Interface changes in an antibody Fv designed against toxin Y4kP

The target was Y4kP, a bacterial toxin, and the sequence used may represent one domain of it. The site comprised a strand near the N-terminus, its flanking loops and neighbouring helical surfaces. All structures and outcomes were computational, with each design judged on a predicted interface rather than in an assay.

Target sequence: MRLIWTRRYLRELDAIGVYIAERNPRAAAKVVRAIHQTTARLLSDNPHLGRSGEIEGTRELVVPGLPYIVAYRVTEEQVDIVFVQHAAREWPDDA

Starting Fv sequence: VH: QVQLVQSGAEVKKPGSSVKVSCRASGGIGDKFALSWVRQAPGQGLEWMGGIITGLESTHYAQKFQGRVTITADASTSTAYMELSSLRSEDTAVYYCARELPLDPNSILGPYFAFGYWGQGTLVTVSS VL: AIRMTQSPSSVSASVGDRVTITCRASQSIDDDLAWYQQKPGKAPKLLIYSASTLQSGVPSRFSGSGSGTDFTLTISSLQPEDFATYYCQQDVNIDYTFGPGTKVDIK

Predicted structure:
């Protein structure tokens, strides 16, 4: 299924990487790529893999092995990747 | 300053492929995000796809999925766009474009709009 | 993909006129909208991003407004060098789309 990546998701993913890179630049790049590539693989194959999200109309993928949650929406033709954040953070505003 | 320099104009026959290069200079580093946008004569702008080297990912407009391949060589700061199975309606100027200046600490290159454009490469497909 | 439309398709105006160009998105794109100017034979040039933020080096006679689905580019006092085609573009999603363009002819 086609994935559509929002600019919001990419900004938030970059912010995660920037935060980690202050202490470990190699780990930052690795974590950021892992979140993105795992999300792409899992949701391309199984768009309904995530649980119902806290924001209405969204689903949430807990990224395996990492403390990050990806919020997304499923439509008839595509999956919209809306945002990402650390699992311990307060949930962001409406997508 | 970021400068994008593209390869020269090409004349191709229907059914063939074309590969256009775009070299970034001016302190860009080996991580970048770059898109390809085309414009047929007298027509508007059309995004074809892009590459984000920091994520090792490519993205394609649905219209071009399966016909376009975007690659990059980080060691030369050069991106490539290959369009296959050319038809006459693929006659266009092909631009590479890069998003606005990055936060020095960014690892993805935040996307705010296309602030930098190559000079364009005319590809003519004629029988 | 998000469909972008523009109005008018063309306009003829005199130096000093106020010119307004509108852009509409098929769904909400918040403020993730850019405006470009393109002169014949040249690459597009970014004017405005995030709906209303003027790019460095762009004259202050250009301004942008709007959010959601309806956006406006305004040229407060048209100059001879403003003869061009203007495009809007959504960047809320990586699958970027452009409006069809508005051609501004100077009498």
């Amino acid at each position: 299924m086609r994935l559509i990546w929002t600019r919001r998701y990419l900004r938030e993913l970059d912010a995660i990487g920037v935060y980690i890179a202050e202490r470990n630049p190699r780990a930052a790049a690795k974590v950021v790529r892992a979140i993105h590539q795992t999300t792409a693989r899992l949701l391309s194959d199984n768009p309904h893999l995530g649980r119902s999200g806290e924001i209405e109309g969204t689903r949430e993928l807990v990224v395996p092995g990492l403390p990050y949650i990806v919020a997304y929406r499923v439509t008839e033709e595509q999956v919209d990747i809306v945002f990402v954040q650390h699992a311990a953070r307060e949930w962001p505003d409406d997508a | 300053q970021v400068q994008l320099v593209q390869s020269g104009a090409e004349v191709k026959k229907p059914g063939s492929s074309v590969k256009v290069s775009c070299r970034a200079s001016g302190g860009i580093g080996d991580k970048f995000a770059l898109s390809w946008v085309r414009q047929a004569p007298g027509q508007g702008l059309e995004w074809m796809g892009g590459i984000i080297t920091g994520l090792e990912s490519t993205h394609y407009a649905q219209k071009f999925q399966g016909r376009v391949t975007i690659t990059a060589d980080a060691s030369t700061s050069t991106a490539y766009m290959e369009l296959s199975s050319l038809r006459s309606e693929d006659t266009a100027v092909y631009y590479c474009a890069r998003e606005l200046p990055l936060d020095p600490n960014s690892i993805l290159g935040p996307y705010f709009a296309f602030g930098y454009w190559g000079q364009g490469t005319l590809v003519t497909v004629s029988s | 993909a998000i469909r972008m439309t523009q109005s008018p398709s063309s306009v003829s105006a005199s130096v000093g006129d106020r010119v307004t160009i509108t852009c509409r998105a098929s769904q909400s794109i918040d403020d993730d909208l850019a405006w470009y100017q393109q002169k014949p034979g040249k690459a597009p040039k970014l004017l405005i991003y995030s709906a209303s933020t003027l790019q460095s080096g762009v004259p202050s006679r250009f301004s942008g407004s709007g959010s959601g689905t309806d956006f406006t580019l305004t040229i407060s006092s048209l100059q001879p060098e403003d003869f061009a085609t203007y495009y809007c573009q959504q960047d809320v999603n990586i699958d970027y789309t452009f409006g069809p363009g508005t051609k501004v002819d100077i009498k």

Numbering was sequential along each chain, and residues marked heavy or light belong to the binder. Initially, light CDR-L3 paired with the backbone of target W5 and R7. Heavy CDR-H3 hydrogen bonded to target D14, and heavy CDR-H2 lay against target L13, V32, R33 and H36. Each design was built from and compared with the current lead, at first the starting Fv.

Heavy I107V with light I94S produced looser predicted binding. Heavy V107 kept its backbone hydrogen bond to target D14 but touched target V18 in place of V32. Light S94 gave up contact with target L10 and added a hydrogen bond to the backbone of target W5. Both side chains were smaller, but the contacts did not show which was responsible.

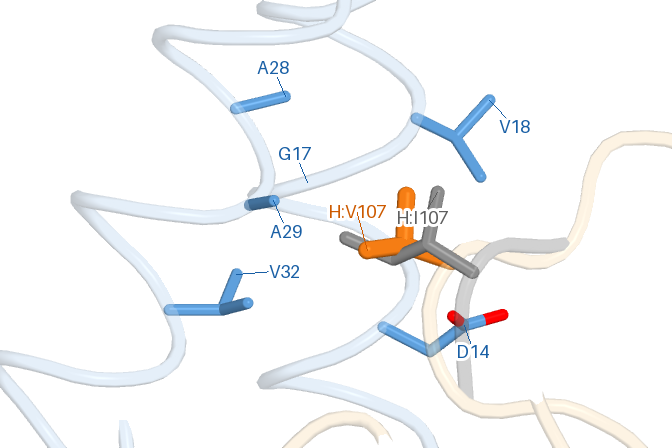
Heavy I107V near target D14, G17, V18 and V32, with the old side chain in gray, the new one in orange and target residues in blue. In every panel, a dashed line is a polar contact in that particular model; the text counts only contacts that most of the models share.

The heavy G54W and E56A variant was predicted to be less able to bind. Heavy W54 gained a backbone hydrogen bond to target R33, which the glycine had only grazed, while heavy A56 lost the glutamate's packing against that arginine. Removing an acid beside a positive charge may have cost more than the new bond supplied.

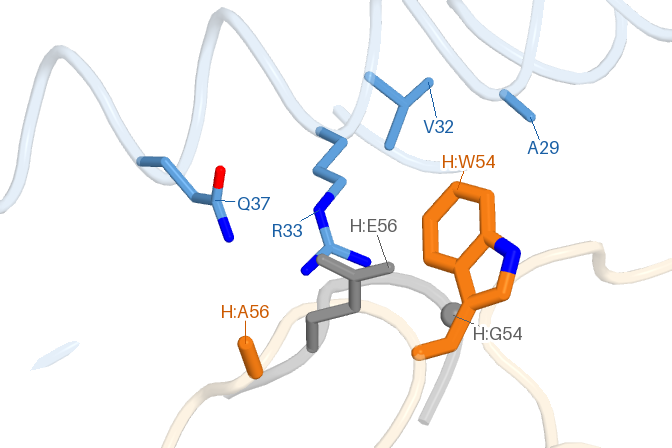
Heavy G54W and E56A with target A29, V32, R33 and Q37.

The binder was next changed by heavy S106E and light N93Y, which impaired modelled binding. Heavy S106 had hydrogen bonded to target D14, whereas the glutamate brought a like charge close to it. Light Y93 reached beyond target I4 to T6 and D80, but charge repulsion plausibly outweighed this wider contact.

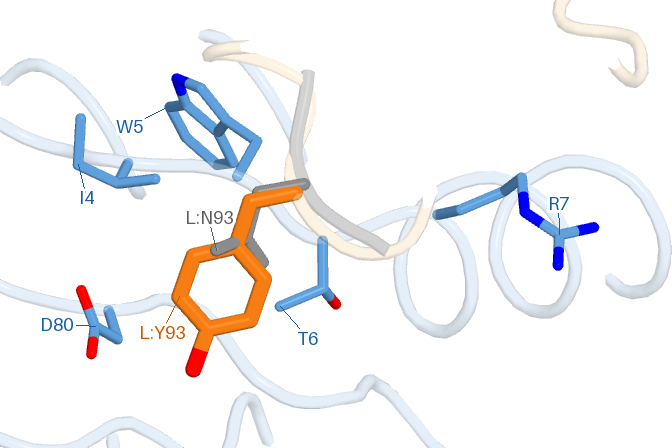
Light N93Y with target I4, T6 and D80.

Heavy I52V with heavy S106G amounted to a large predicted loss for binding. Heavy I52 had only brushed target L10, while glycine at heavy 106 removed the hydroxyl available to target D14 and probably made the loop more flexible. No reliable pose emerged, so the new contacts were unknown.

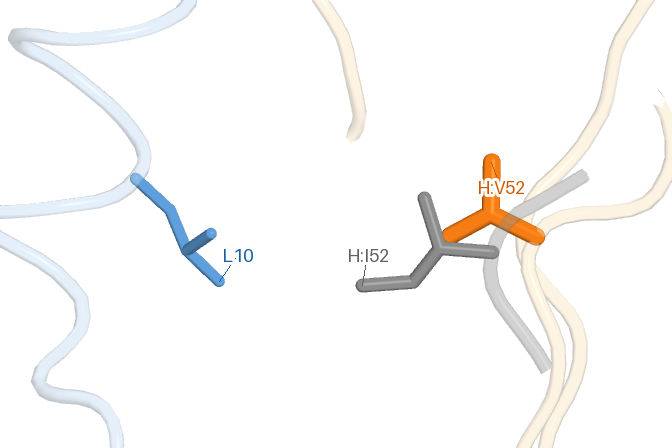
Heavy I52V beside target L10, laid onto the earlier design's pose.

For heavy G54D with heavy L108F, predicted binding was essentially unchanged from the current lead. Heavy D54 formed a salt bridge and a backbone hydrogen bond with target R33. Heavy F108 retained the leucine's contacts with target L13, D14 and V32 and added L10. The chemistry looked complementary, yet the extra contacts brought no net benefit, and the pair was not kept.

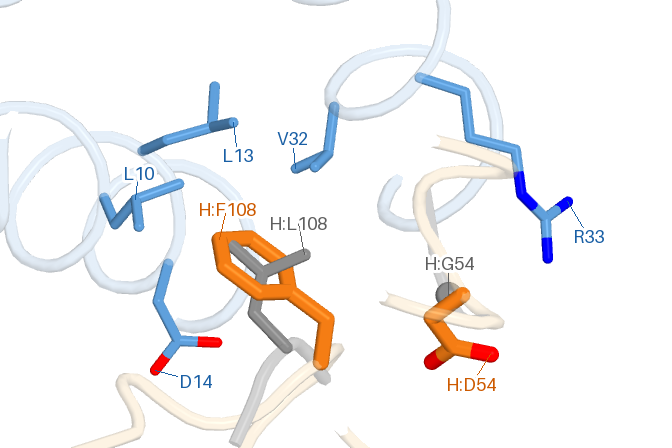
Heavy L108F and G54D with target L10, L13, D14, V32 and R33.

Heavy L55Y with heavy S106A produced far looser predicted binding. Heavy L55 had nestled among target L13, V32 and H36, where a tyrosine may have been too large. Alanine at heavy 106 also lacked the serine's hydroxyl for target D14. The complex could not be modelled with confidence, leaving either explanation open.

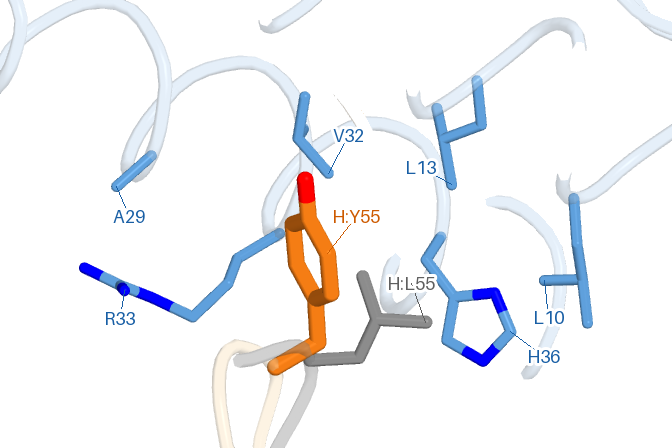
Heavy L55Y near target L13, V32 and H36, laid onto the earlier design's pose.

The light D32E and V92A variant was predicted to be better able to bind. Light D32 had formed a salt bridge with target R7; the longer glutamate lay against R7 and bridged to target R11 instead. Light A92 preserved the backbone pairing with target R7. The acid's added reach may have suited these arginines, although it was not tested alone. This design became the current lead.

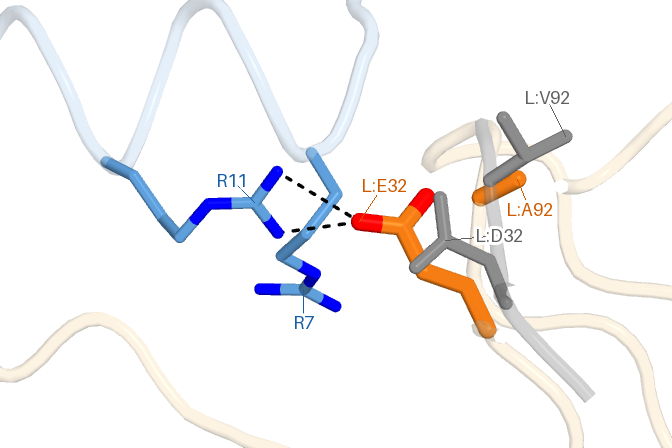
Light D32E and V92A with target R7 and R11.

Introducing heavy I107L and light N93I impaired computed binding. In the current lead, heavy I107 rested on target G17, A28 and V32, and leucine kept only G17 of these, though the backbone bond to target D14 survived. Light I93 added target T6 to its contact with I4, while light D95 lost its packing on target I4. Isoleucine's branching may have fitted the helical surface better than leucine's.

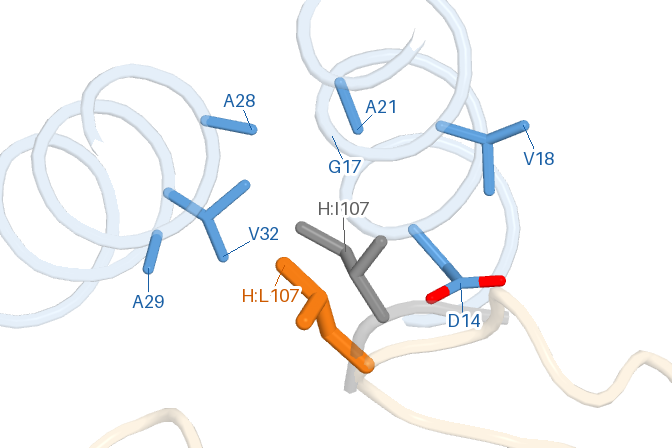
Heavy I107L with target D14, G17, A28 and V32.

Heavy L55D with light E32W was a large loss for predicted binding. The first put a charge where leucine had met the largely nonpolar patch of target L13, V32 and H36. The second removed the acid that paired with target R11. Either could have been disruptive, and no dependable pose was obtained.

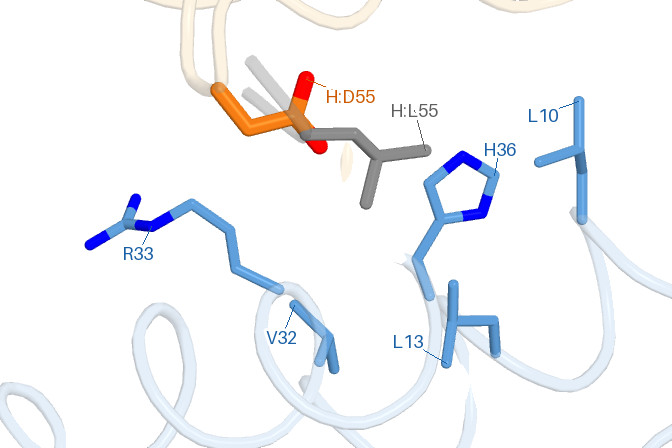
Heavy L55D near target L13, V32 and H36, laid onto the earlier design's pose.

With heavy I107K and light D95G, predicted binding fell far below that of the current lead. Lysine introduced a charge where isoleucine had covered target G17, A28 and V32, and glycine removed the light-chain side chain that lay against target I4. The model could not place the binder confidently, so a polarity mismatch and a loosened loop both remained possible causes.

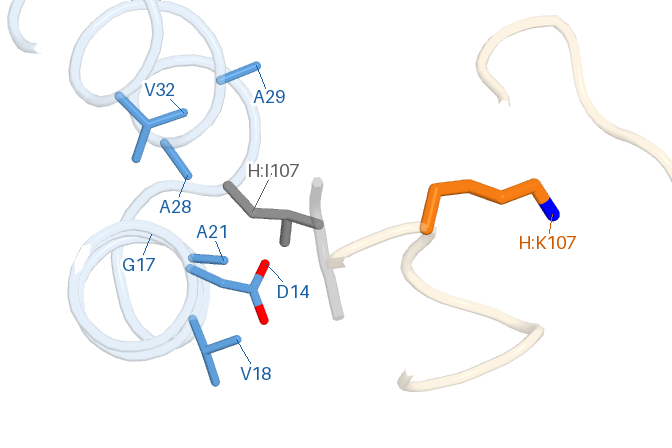
Heavy I107K near target G17, A28 and V32, laid onto the earlier design's pose.

Heavy E56L with light I94A produced looser modelled binding. Heavy L56 still touched target R33 but could not form the salt bridge that glutamate made in the current lead. Light A94 kept its backbone pairing with target W5 but no longer packed against W5 or L10. Both designs lacking the acid at heavy 56 had now fallen behind, suggesting that its charge was useful.

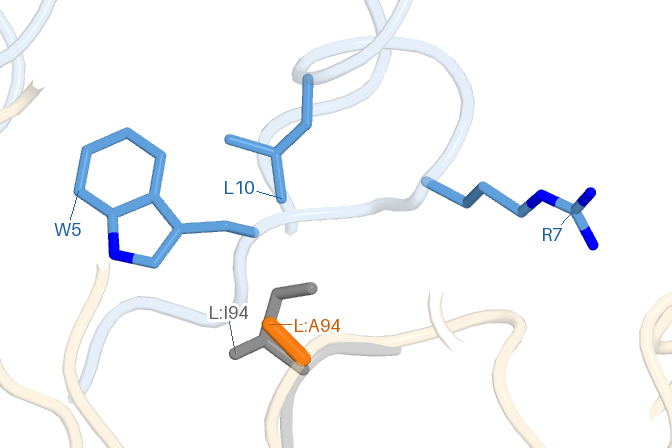
Light I94A with target W5, R7 and L10.

The heavy S57E and light I94Y variant was predicted to be about as able to bind as the current lead. Heavy S57 had scarcely reached target H36, whereas glutamate packed against and hydrogen bonded to both target W5 and H36. Light Y94 reproduced the isoleucine's contacts, while heavy L108 lost touch with target V32. The larger residues appeared tolerated but were not carried forward.

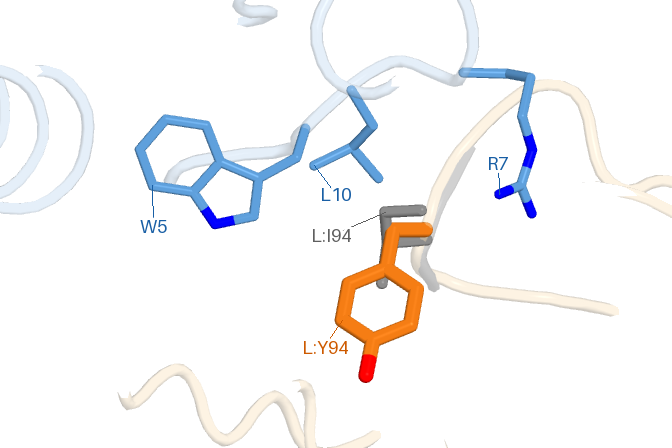
Light I94Y with target W5, R7 and L10.

The binder was then changed by heavy P110T and light I94T, which enhanced predicted binding. Heavy 110 moved its contact from target D14 to L10. Light T94 gave up target L10, kept its packing and backbone pairing with target W5, and added a hydrogen bond to the W5 backbone. Serine had done likewise in a weaker design, so that bond alone did not explain the gain; heavy T110 may have helped by covering target L10. This design became the current lead.

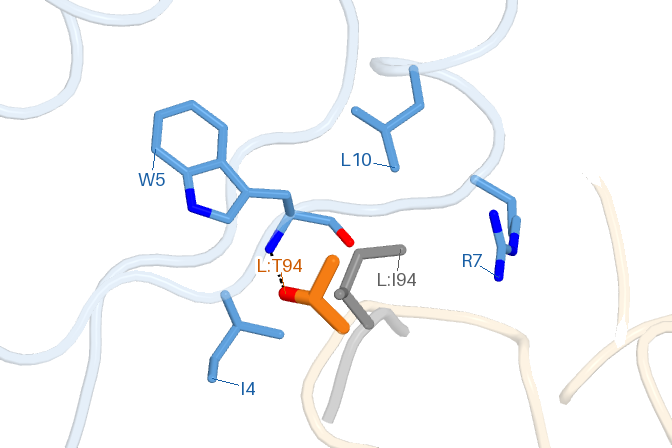
Light I94T with target I4, W5, R7 and L10.

Heavy Y111L with heavy F112P represented a large predicted loss for binding. Both positions made only glancing contact with target R7 before and after, but the binder's pose shifted. Direct contacts did not account for the result. Proline may have distorted CDR-H3, or the tyrosine may have supported the loop.

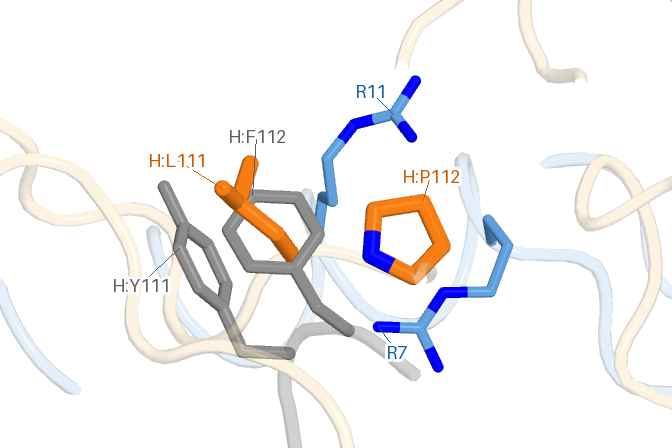
Heavy F112P and Y111L with target R7 and R11.

Light E32Y with light N93I was a regression in predicted binding. Light Y32 still lay against target R7 but lacked the salt bridge to target R11. Light I93 again reached target T6, while light T94 and D95 lost their packing on target W5 and I4, respectively. The missing charge, a disturbed CDR-L3 or both could have been responsible.

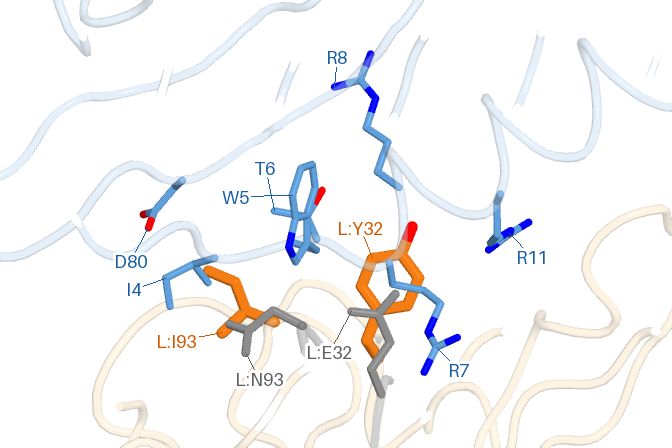
Light N93I and E32Y with target I4, W5, T6, R7 and R11.

Heavy G54V with heavy F112G produced tighter predicted binding. Heavy V54 packed against target A29 and made a backbone hydrogen bond to target R33. Tryptophan and aspartate had also made that bond without a net gain, so the small nonpolar contact may have mattered more. Heavy G112, like the phenylalanine, was only marginally in contact, and its contribution could not be separated. This design became the current lead.

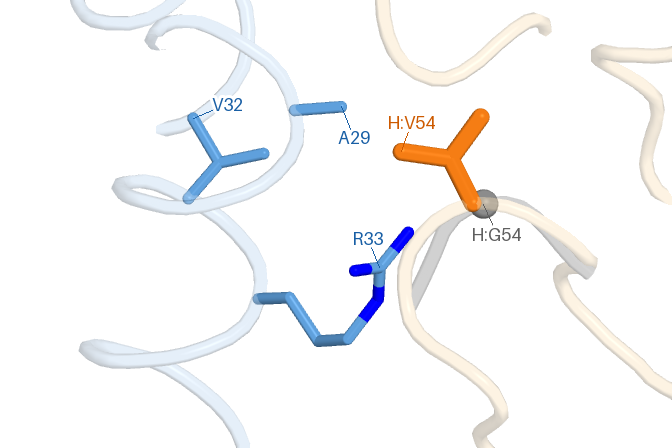
Heavy G54V with target A29, V32 and R33.

The heavy I28F and light D95E variant was expected to bind about as well as the current lead. Heavy 28 had no persistent target contact in either form. Light E95 preserved the aspartate's salt bridge to target R2 and its packing on target I4, suggesting that either acid could serve. Neither change was retained.

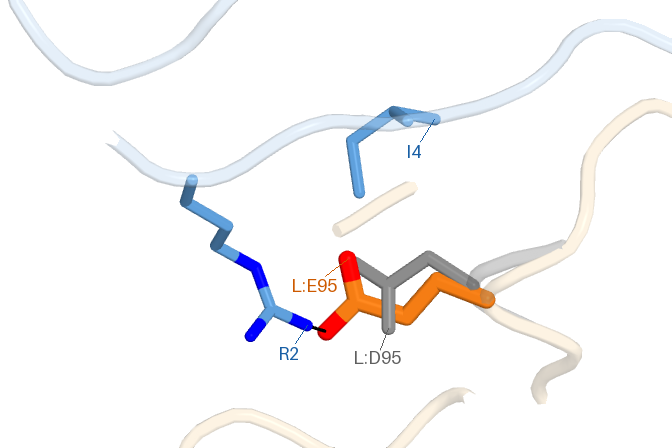
Light D95E with target R2 and I4.

Introducing heavy N105H and S106T had no net effect on predicted binding. Heavy 105 stayed at the fringe of target V18, and heavy T106 maintained the hydrogen bond to target D14. This was consistent with a preference for a small hydroxyl side chain there. The current lead was left unchanged.

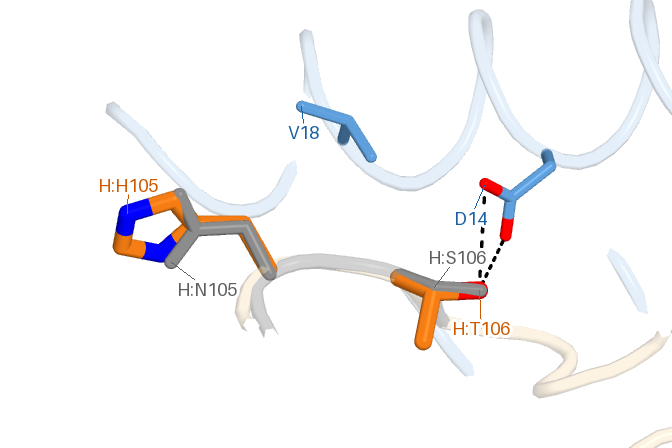
Heavy S106T and N105H with target D14 and V18.

The best design overall carried heavy G54V, P110T and F112G with light D32E, V92A and I94T. It was predicted to bind far better than the starting Fv, with a confidently modelled interface in which heavy T110 and light Y96 also hydrogen bonded to target R7.

Final Fv sequence: VH: QVQLVQSGAEVKKPGSSVKVSCRASGGIGDKFALSWVRQAPGQGLEWMGGIITVLESTHYAQKFQGRVTITADASTSTAYMELSSLRSEDTAVYYCARELPLDPNSILGTYGAFGYWGQGTLVTVSS VL: AIRMTQSPSSVSASVGDRVTITCRASQSIDDELAWYQQKPGKAPKLLIYSASTLQSGVPSRFSGSGSGTDFTLTISSLQPEDFATYYCQQDANTDYTFGPGTKVDIK

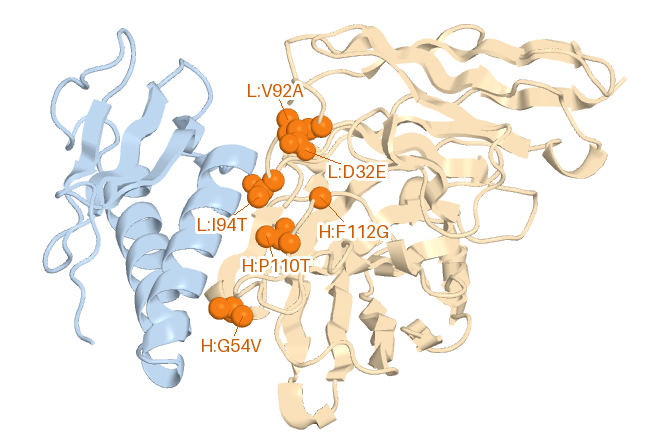
The final complex, with the target in pale blue, the binder in pale orange and side chains that differ from the start as orange spheres.

Because changes were made in pairs, preferences at single positions remained inferences. The predictions favored a nonpolar core of heavy L55 against target L13, V32 and H36, heavy I107 against target G17 and V18, and heavy L108 against target L10 and L13, with heavy V54 covering target A29. Target D14 was best met by backbone hydrogen bonds from heavy 107 and 108 and by serine or threonine at heavy 106. Acids at heavy 56, light 32 and light 95 complemented target R33, R11 and R2, respectively. Light 92 and 94 supplied backbone pairing to target R7 and W5, and threonines at light 94 and heavy 110 offered both packing and hydrogen bonding.

The predictions disfavored designs with a charge at heavy 55 or 107, tyrosine at heavy 55, an acid or no hydroxyl at heavy 106, or neutral residues at heavy 56 or light 32. They also weighed against larger nonpolar or aromatic residues at light 93, and against leucine and proline together at heavy 111 and 112. Overall, they favored compact side chains matched to the local charge and shape of the target over simply adding contacts.